The target was a DUF3139 domain-containing protein from Brochothrix.

Target sequence: MDNKIKVSVLIMLMVLSYLYFFKFHEYEAMKEINRTIVKQGLHRNDILRQTKLKKDRNRDVYYSEIIFKDDVNTVYTYFYSHSRKAVPFQISITSFNSKNKSPKHSSIYDIKKSLLNNDILY

Starting antibody Fv, numbered sequentially along each chain: VH: QVQLVQSGAEVKKPGSSVKVSCKASGGTLTGYEVSWVRQAPGQGLEYLGWIYPLLDSIKYNEKFKGRVTITADKSTSTAYMELSSLRSEDTAVYYCARTYESPLFGDVDYYWGQGTMVTVSS VL: DVVMTQSPLSLPVTLGQPASISCRSSQSLVDDDGDNILYWFQQRPGQSPRRLIYKGSNRASGVPDRFSGSGSGTDFTLKISRVEAEDVGVYYCMQDLQNPYTFGQGTKLEIK

Here is the predicted structure of the unmutated complex.
Amino acid sequence: MDNKIKVSVLIMLMVLSYLYFFKFHEYEAMKEINRTIVKQGLHRNDILRQTKLKKDRNRDVYYSEIIFKDDVNTVYTYFYSHSRKAVPFQISITSFNSKNKSPKHSSIYDIKKSLLNNDILY
Amino acid sequence: QVQLVQSGAEVKKPGSSVKVSCKASGGTLTGYEVSWVRQAPGQGLEYLGWIYPLLDSIKYNEKFKGRVTITADKSTSTAYMELSSLRSEDTAVYYCARTYESPLFGDVDYYWGQGTMVTVSS
Amino acid sequence: DVVMTQSPLSLPVTLGQPASISCRSSQSLVDDDGDNILYWFQQRPGQSPRRLIYKGSNRASGVPDRFSGSGSGTDFTLKISRVEAEDVGVYYCMQDLQNPYTFGQGTKLEIK
């Protein structure tokens, strides 16, 4: 077999492997974000708007922004970090209300505060 | 409503360290990026680094090569910037800035602290 | 580091006339989503900076509509349609696509 053909095949396999790892992290991020929404007592039908999953290279996270139908002035941002070793530590949630009112839906932190104390440095 | 209040002016000798604080009054730092920027007298703006406390994510300008340390205390809504091995060219006004930008809401939150003058002299 | 180059560095303008400030980056400022990660700041004398324009062309909240941003890739422009006395100060472009964030040198706007 020609050595140029062998090198080309190896390069192609490396490129394909790289693409599979990226797609895996994106799939994992969406899966864990959706699971977290369910844990908050919410359903896909409660979503008014949602951005596509984005990668933030500066913060090394995936994230998606969501507005729920019952809380239209609040943006919820779900962050997923693949570098954290255990769920739920891979998901962080923040919210911003444009009218300076309290968000209607609790963060997962509020619900699982006692279980998440391991993440908090004192 | 929200104010970023920085610690007072400091006069330092070469070789020493300075730690500037930045406290969010009427708000929080947890869901926001906090950046540190300096401005030497009569000169332009120079970026030092940022912290995103929610994610424990930090980035530095490598120009300062280990002389800058940025931290945050989520419980007191206070960010800190420490600059060590001070030189006369580190004389500047040091600013903190809190930012939030949303794909769904746009540019929503951008506040600068009042600045902290640090003078390095023999 | 991404080098940001502003022109002019000094801009004397007659009150009521337009002003234009150029910013050129050493690398494209377009992110994976096609957004231009370029910002314009204003610093009035004795004050902290404030953001005028985000993502190349979007006015920040509370910024008068006489301010506009345009351009893409590596070449960006801030325009003030009718300069007012309160517009005196130094204007900076900034990128935050790549660490470290970098600023242009600043353009000092003065009334003739």

Every structure and outcome described here was computed, and none was confirmed by experiment.

The first variant combined heavy Y32W, L54D and Y100F. Applied to the starting design, which served as the reference, these mutations were predicted to disfavor binding. Heavy W32 gained packing against target F96, and heavy F100 kept the tyrosine's contact with that ring. Heavy L54 had rested on target F79, S92 and T94, whereas aspartate reached only T94, and light D32 lost its salt bridge to target R57. Placing a charge beside an aromatic surface may have been costly, but the three effects could not be separated. None of the mutations was kept.

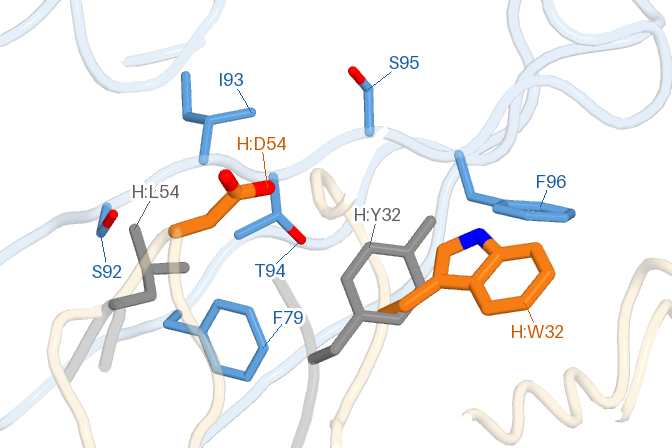
Heavy L54D and Y32W near target F79, S92, T94 and F96, with old side chains in gray, new ones in orange and target residues in blue. In every panel, a dashed line is a polar contact in that particular model; the text counts only contacts that most of the models share.

Heavy G31H, Y52Q and L104T together seemed to hurt predicted binding severely. The variant could not be placed reliably on the target, leaving only the old contacts to interpret. Heavy G31 had merely grazed target T94, but heavy Y52 had lain against R59 and F79. Heavy L104 had packed against target T51, E65, I67 and V75, with a backbone hydrogen bond to E65. Removing both an aromatic ring and a well-surrounded leucine plausibly took away too much packing surface. The reference was unchanged.

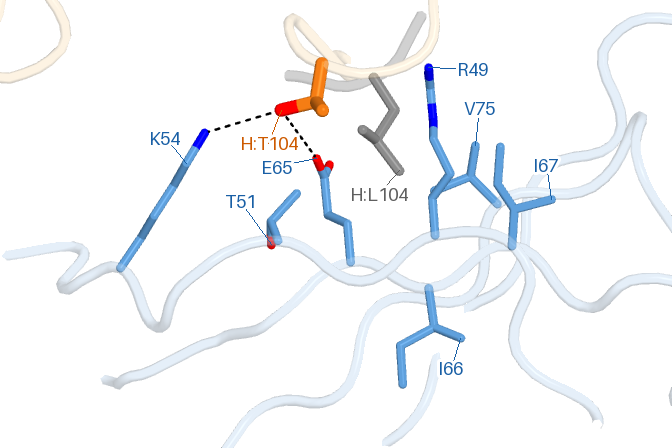
Heavy L104T among target T51, E65, I67 and V75.

The heavy V108F variant looked like a worse binder than the reference in the prediction and was dropped. Valine at this CDR-H3 position had packed against target F96, while the larger phenylalanine hardly reached it. Two neighboring aromatic rings stack only if the backbone presents them at a suitable distance and angle, and here it apparently did not.

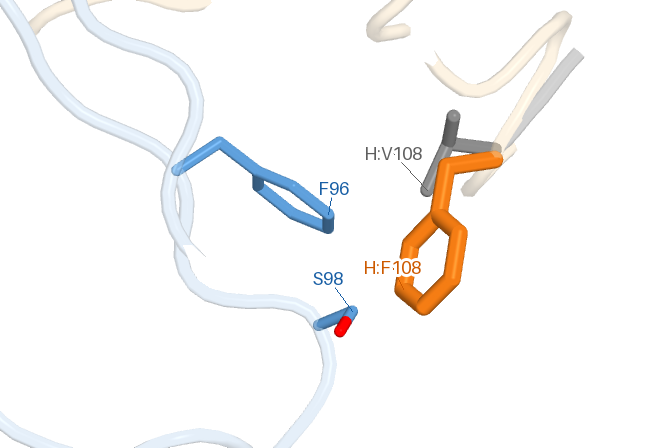
Heavy V108F beside target F96 and S98.

With heavy S102F, the computed interface was far worse than that of the reference. This CDR-H3 serine had formed a hydrogen bond to target E65, and the variant had no dependable binding arrangement. A phenylalanine side chain offers no hydroxyl to a carboxylate and needs much more room, so lost bonding, crowding or both could have been responsible. Serine stayed.

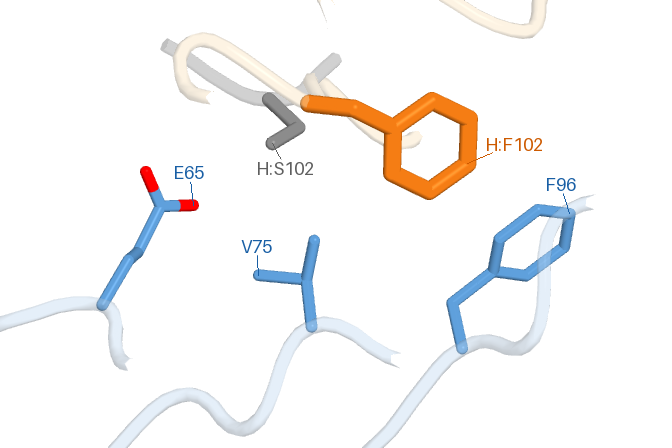
Heavy S102F with target E65, V75 and F96.

Applied to the reference, heavy D107Y was predicted to be binding-neutral. The aspartate, also in CDR-H3, had made no lasting contact with the target. Tyrosine reached target F96, but heavy V108 lost its own packing on that ring. One contact seemed simply to have replaced another, and the mutation was not carried forward.

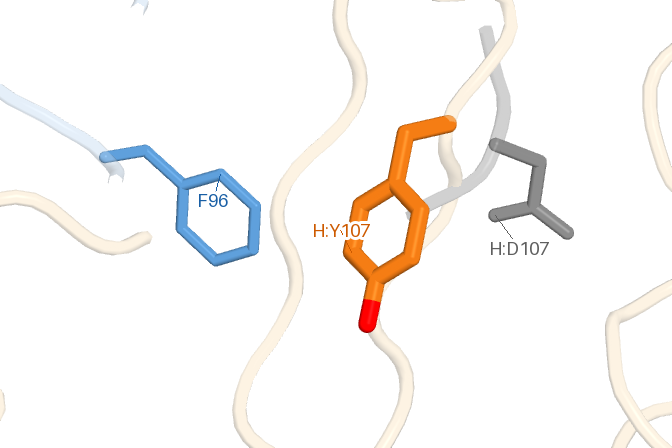
Heavy D107Y next to target F96.

Heavy S102V seemed to do great harm to predicted binding and was discarded. Once again, replacing the serine that bonded to target E65 left no trustworthy model of the complex. Valine is much closer to serine in size than phenylalanine is, yet it also lacks a hydroxyl. The two variants therefore pointed to the hydrogen bond as the important feature, although a site too tight even for valine remained possible.

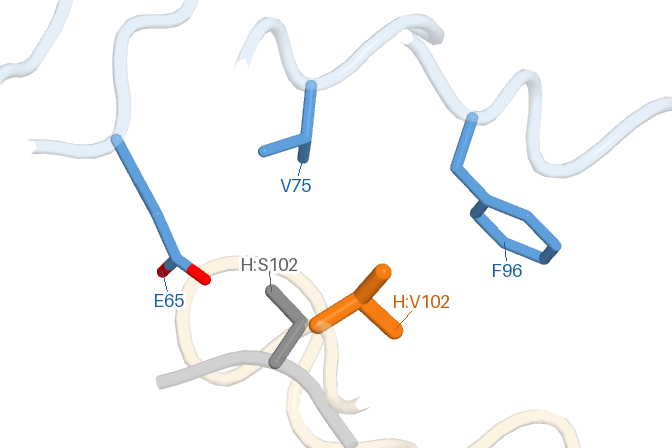
Heavy S102V with target E65, V75 and F96.

The heavy F105I variant was modelled as a better binder than the reference. Phenylalanine at this CDR-H3 position had spread across target I67, N73, T74, V75, F96 and S98, while isoleucine packed only against F96. Heavy P103 and V108 also loosened from target E65 and F96, respectively, and the salt bridge from light D32 to target R57 disappeared. These losses did not explain the gain, though a smaller hydrophobic residue may have let the loop sit more comfortably. This variant became the reference.

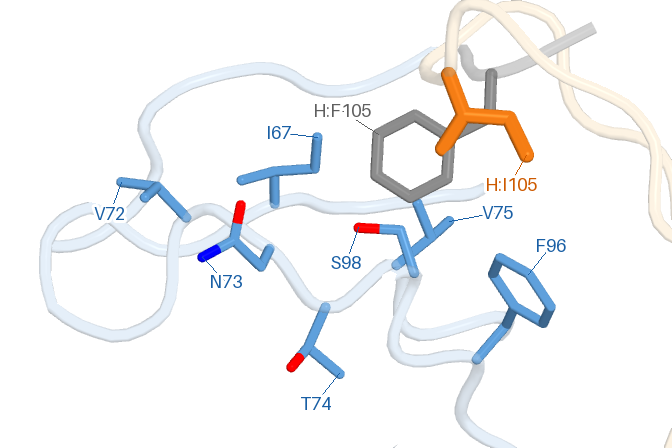
Heavy F105I among target I67, N73, V75, F96 and S98.

For heavy Y32R, in CDR-H1, the predicted interface was about as good as that of the new reference. Arginine preserved the tyrosine's packing on target F96 and added a hydrogen bond to the backbone of S95. Elsewhere, heavy E33 formed a salt bridge with target R59. Polar groups must shed water before they pair, which may have cancelled the benefit of these bonds. Tyrosine was retained.

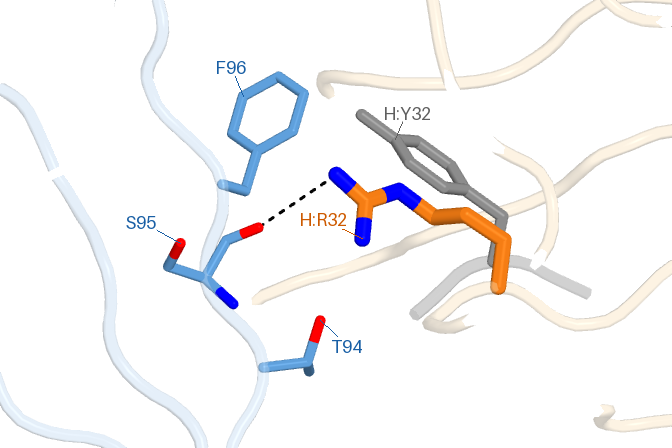
Heavy Y32R beside target T94, S95 and F96.

Introduced into the reference, heavy L55F was neutral for predicted binding. This CDR-H2 leucine had touched target R59, V61 and F79, and phenylalanine kept those partners while extending to S92. Around target R59, heavy Y52 gained a hydrogen bond and heavy W50 lost its packing. The patch seemed to accept either hydrophobic side chain, and the reference stayed as it was.

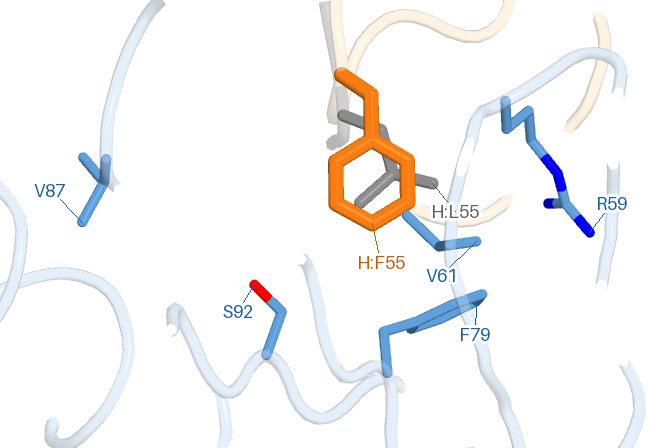
Heavy L55F against target R59, V61, F79 and S92.

Heavy T30I, I58T and P103S together seemed not to matter for predicted binding. Heavy position 30 only brushed target T94 with either residue, and heavy position 58 had no stable target contact before or after. Heavy P103 had lightly touched target T51 and E65, whereas serine formed hydrogen bonds to K54 and E65, plus a backbone bond to E65. A hydroxyl suits such charged neighbors, but any benefit was apparently small or offset by the other mutations. The set was not kept.

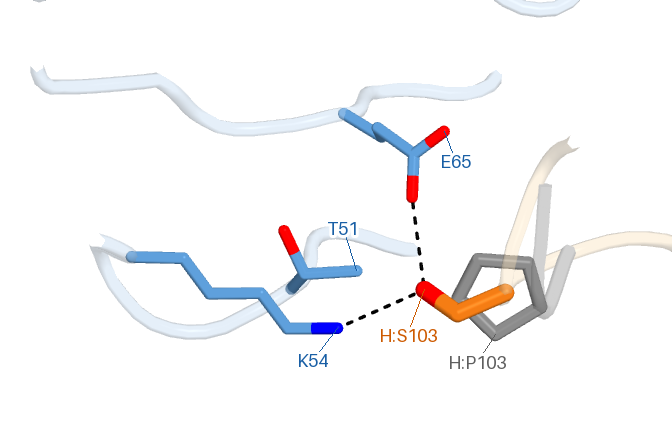
Heavy P103S with target T51, K54 and E65.

The variant with heavy T30I alone looked like neither a better nor a worse binder than the reference in the prediction. Threonine had skimmed target T94, and isoleucine found no consistent partner. Extra hydrophobic surface at this edge of CDR-H1 probably had little to bury itself against, and threonine remained.

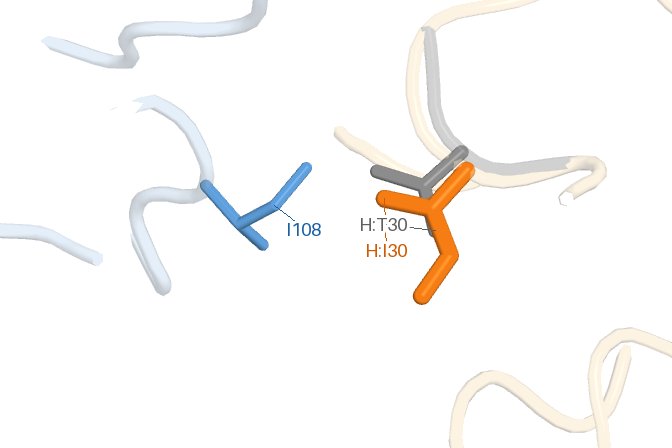
Heavy T30I with target I108.

With heavy G26N, Y100L and L104G, the computed interface fell far below that of the reference, and no reliable complex emerged. Heavy G26 had been in slight contact with target N100, and heavy Y100 had packed against F96. Heavy L104 had nestled among target T51, E65, I66, I67 and V75, its backbone bonded to R49. Glycine removes that side chain entirely and makes a loop more flexible, so it was a plausible cause, although the other mutations may have contributed. All were discarded.

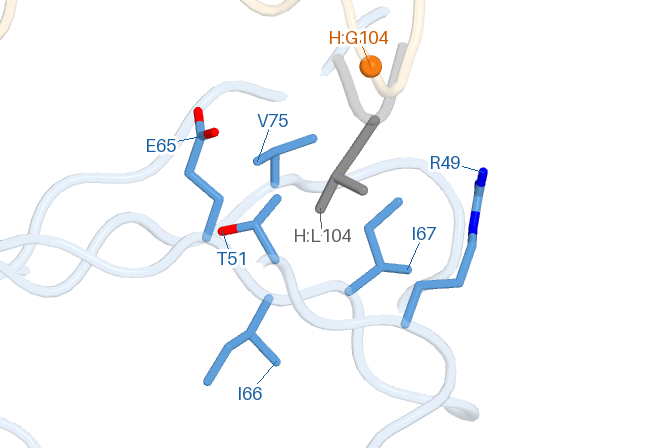
Heavy L104G, laid onto the earlier design's pose, with target R49, T51, E65, I66, I67 and V75.

Applied together to the reference, heavy E33Y, L55F and P103A were predicted to favor binding. In CDR-H1, heavy E33 had lacked a steady partner, whereas tyrosine packed against target R59 and formed hydrogen bonds to D56 and R59. Heavy F55 again added target S92 to the leucine's contacts. Heavy A103 replaced the proline's glancing contacts with a backbone hydrogen bond to target E65, plausibly because alanine has the amide hydrogen that proline lacks.

Heavy L55F had been neutral alone, which suggested that the gain came from the other two mutations or from the combination. All three joined heavy F105I in the new reference.

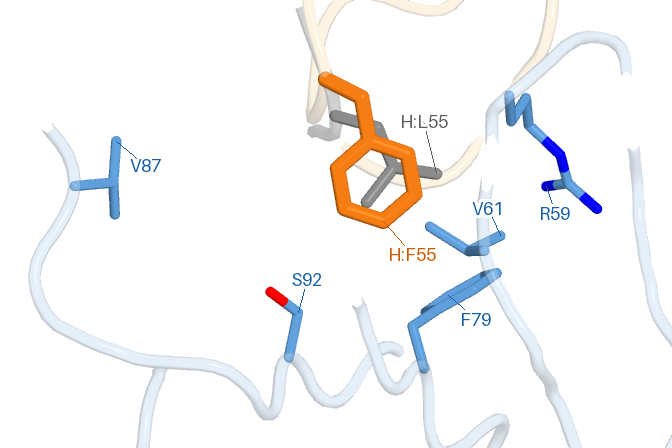
Heavy L55F among target R59, V61, F79, V87 and S92.

Heavy S57G and L104N, combined with light D33G, seemed to weaken predicted binding greatly. The glycines removed the packing of heavy S57 on target R59 and the salt bridge from light D33 to target K54. Heavy N104 kept only target T51 from the leucine's broad set of partners. The antibody shifted, with heavy I105 leaving target F96 for T51, E65 and I67, as if filling the vacated site. A polar amide probably suited that partly hydrophobic surface poorly, but its effect was not isolated. The variant was dropped.

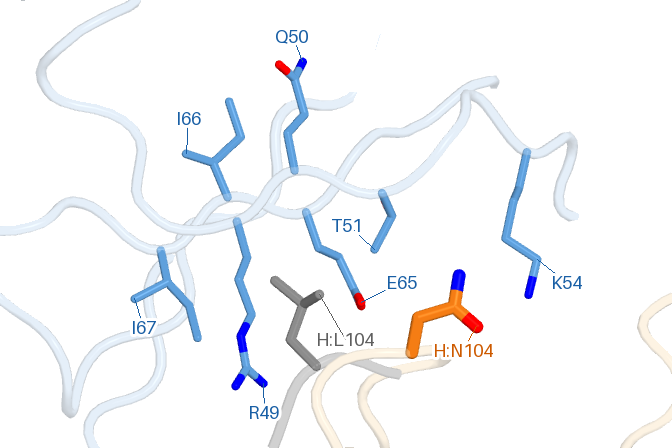
Heavy L104N near target R49, T51, E65, I66 and I67.

The heavy G106I variant looked like a better binder than the reference in the model. Neither glycine nor isoleucine made steady contact with the target, so the effect appeared to be indirect. Along the same loop, heavy Y100 gained packing on target V75 and hydrogen bonds to T77 and T94. In exchange, hydrogen bonds from heavy Y52 to target R59 and from the heavy L104 backbone to target R49 were lost, as was the packing of heavy L54 on target F79. A branched residue restricts the backbone far more than glycine does, and may have held CDR-H3 in a shape that seated Y100 better. This variant became the reference.

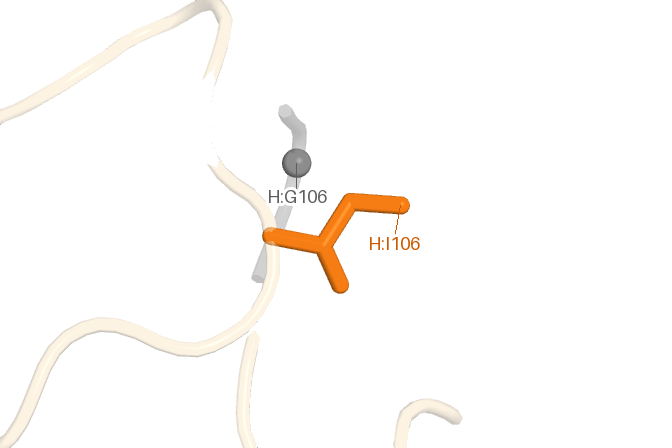
Heavy G106I, with no target residue close enough to be drawn.

When heavy T30I was tried in this background, the predicted interface was roughly equal to that of the reference. Threonine had no persistent target contact here, and isoleucine only grazed target Y122, while heavy Y100 lost its packing on target V75. The position again seemed too peripheral to matter, and the mutation was left out.

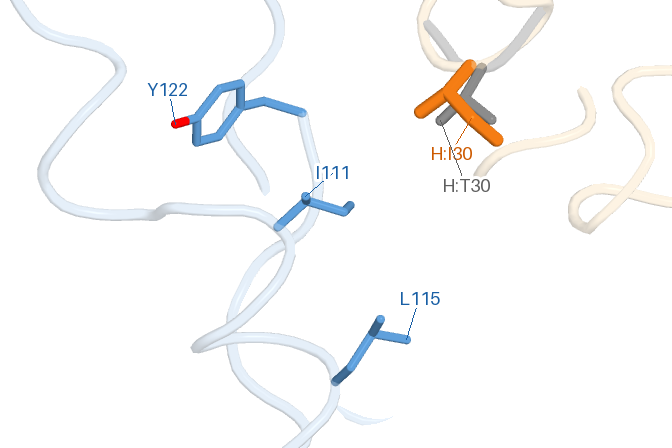
Heavy T30I with target I111, L115 and Y122.

Applied to the reference, heavy Y33W was predicted to disfavor binding. Tryptophan still packed against target R59 but lost the hydrogen bond that tyrosine had made to it. Heavy Y52 picked up a bond to that arginine, and heavy Y52 and L54 gained packing on target F79, but heavy Y100 lost its contacts with target V75, T77 and T94. The larger ring, which has no hydroxyl to accept a bond from arginine, may have unsettled the fit beyond its own site. Tyrosine was kept.

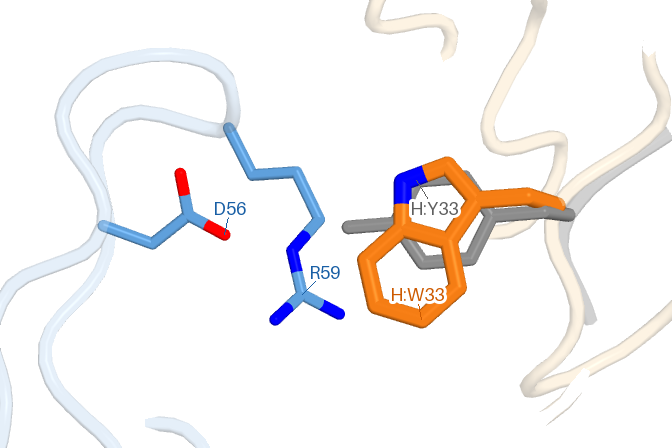
Heavy Y33W beside target D56 and R59.

The best design overall carried heavy E33Y, L55F, P103A, F105I and G106I, with the light chain unchanged. It was predicted to bind far better than the starting design, and its interface was modelled with moderate confidence.

Final sequences: VH: QVQLVQSGAEVKKPGSSVKVSCKASGGTLTGYYVSWVRQAPGQGLEYLGWIYPLFDSIKYNEKFKGRVTITADKSTSTAYMELSSLRSEDTAVYYCARTYESALIIDVDYYWGQGTMVTVSS VL: DVVMTQSPLSLPVTLGQPASISCRSSQSLVDDDGDNILYWFQQRPGQSPRRLIYKGSNRASGVPDRFSGSGSGTDFTLKISRVEAEDVGVYYCMQDLQNPYTFGQGTKLEIK

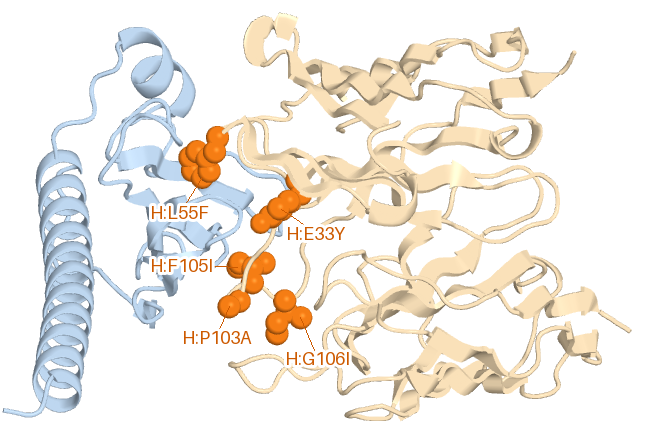
The whole final complex, with the target in pale blue, the binder in pale orange and side chains that differ from the start as orange spheres.

Against this target, the predictions favored an interface carried mainly by CDR-H3. They preferred a small hydrogen-bonding serine at heavy 102 facing target E65, with heavy A103 offering its backbone to the same glutamate. Heavy 104 appeared to need a hydrophobic side chain such as leucine for the patch around target T51, I67 and V75, although it was only ever replaced alongside other residues. Near target F96, branched aliphatic residues did better than phenylalanine at heavy 105 and 108. Isoleucine was favored over glycine at heavy 106, perhaps because it helped heavy Y100 bond to target T77 and T94.

Around target R59, the favored design used a tyrosine at heavy 33 that could both pack and hydrogen bond, supported by heavy Y52 and S57. Leucine or phenylalanine at heavy 55 covered target V61 and F79, and light D33 supplied a negative charge for target K54. The predictions argued against nonpolar residues at heavy 102, tryptophan at heavy 33 and, less directly, small or polar residues at heavy 104. They also gave little reason to add contacts for their own sake, since new bonds and extra packing often left predicted binding where it was.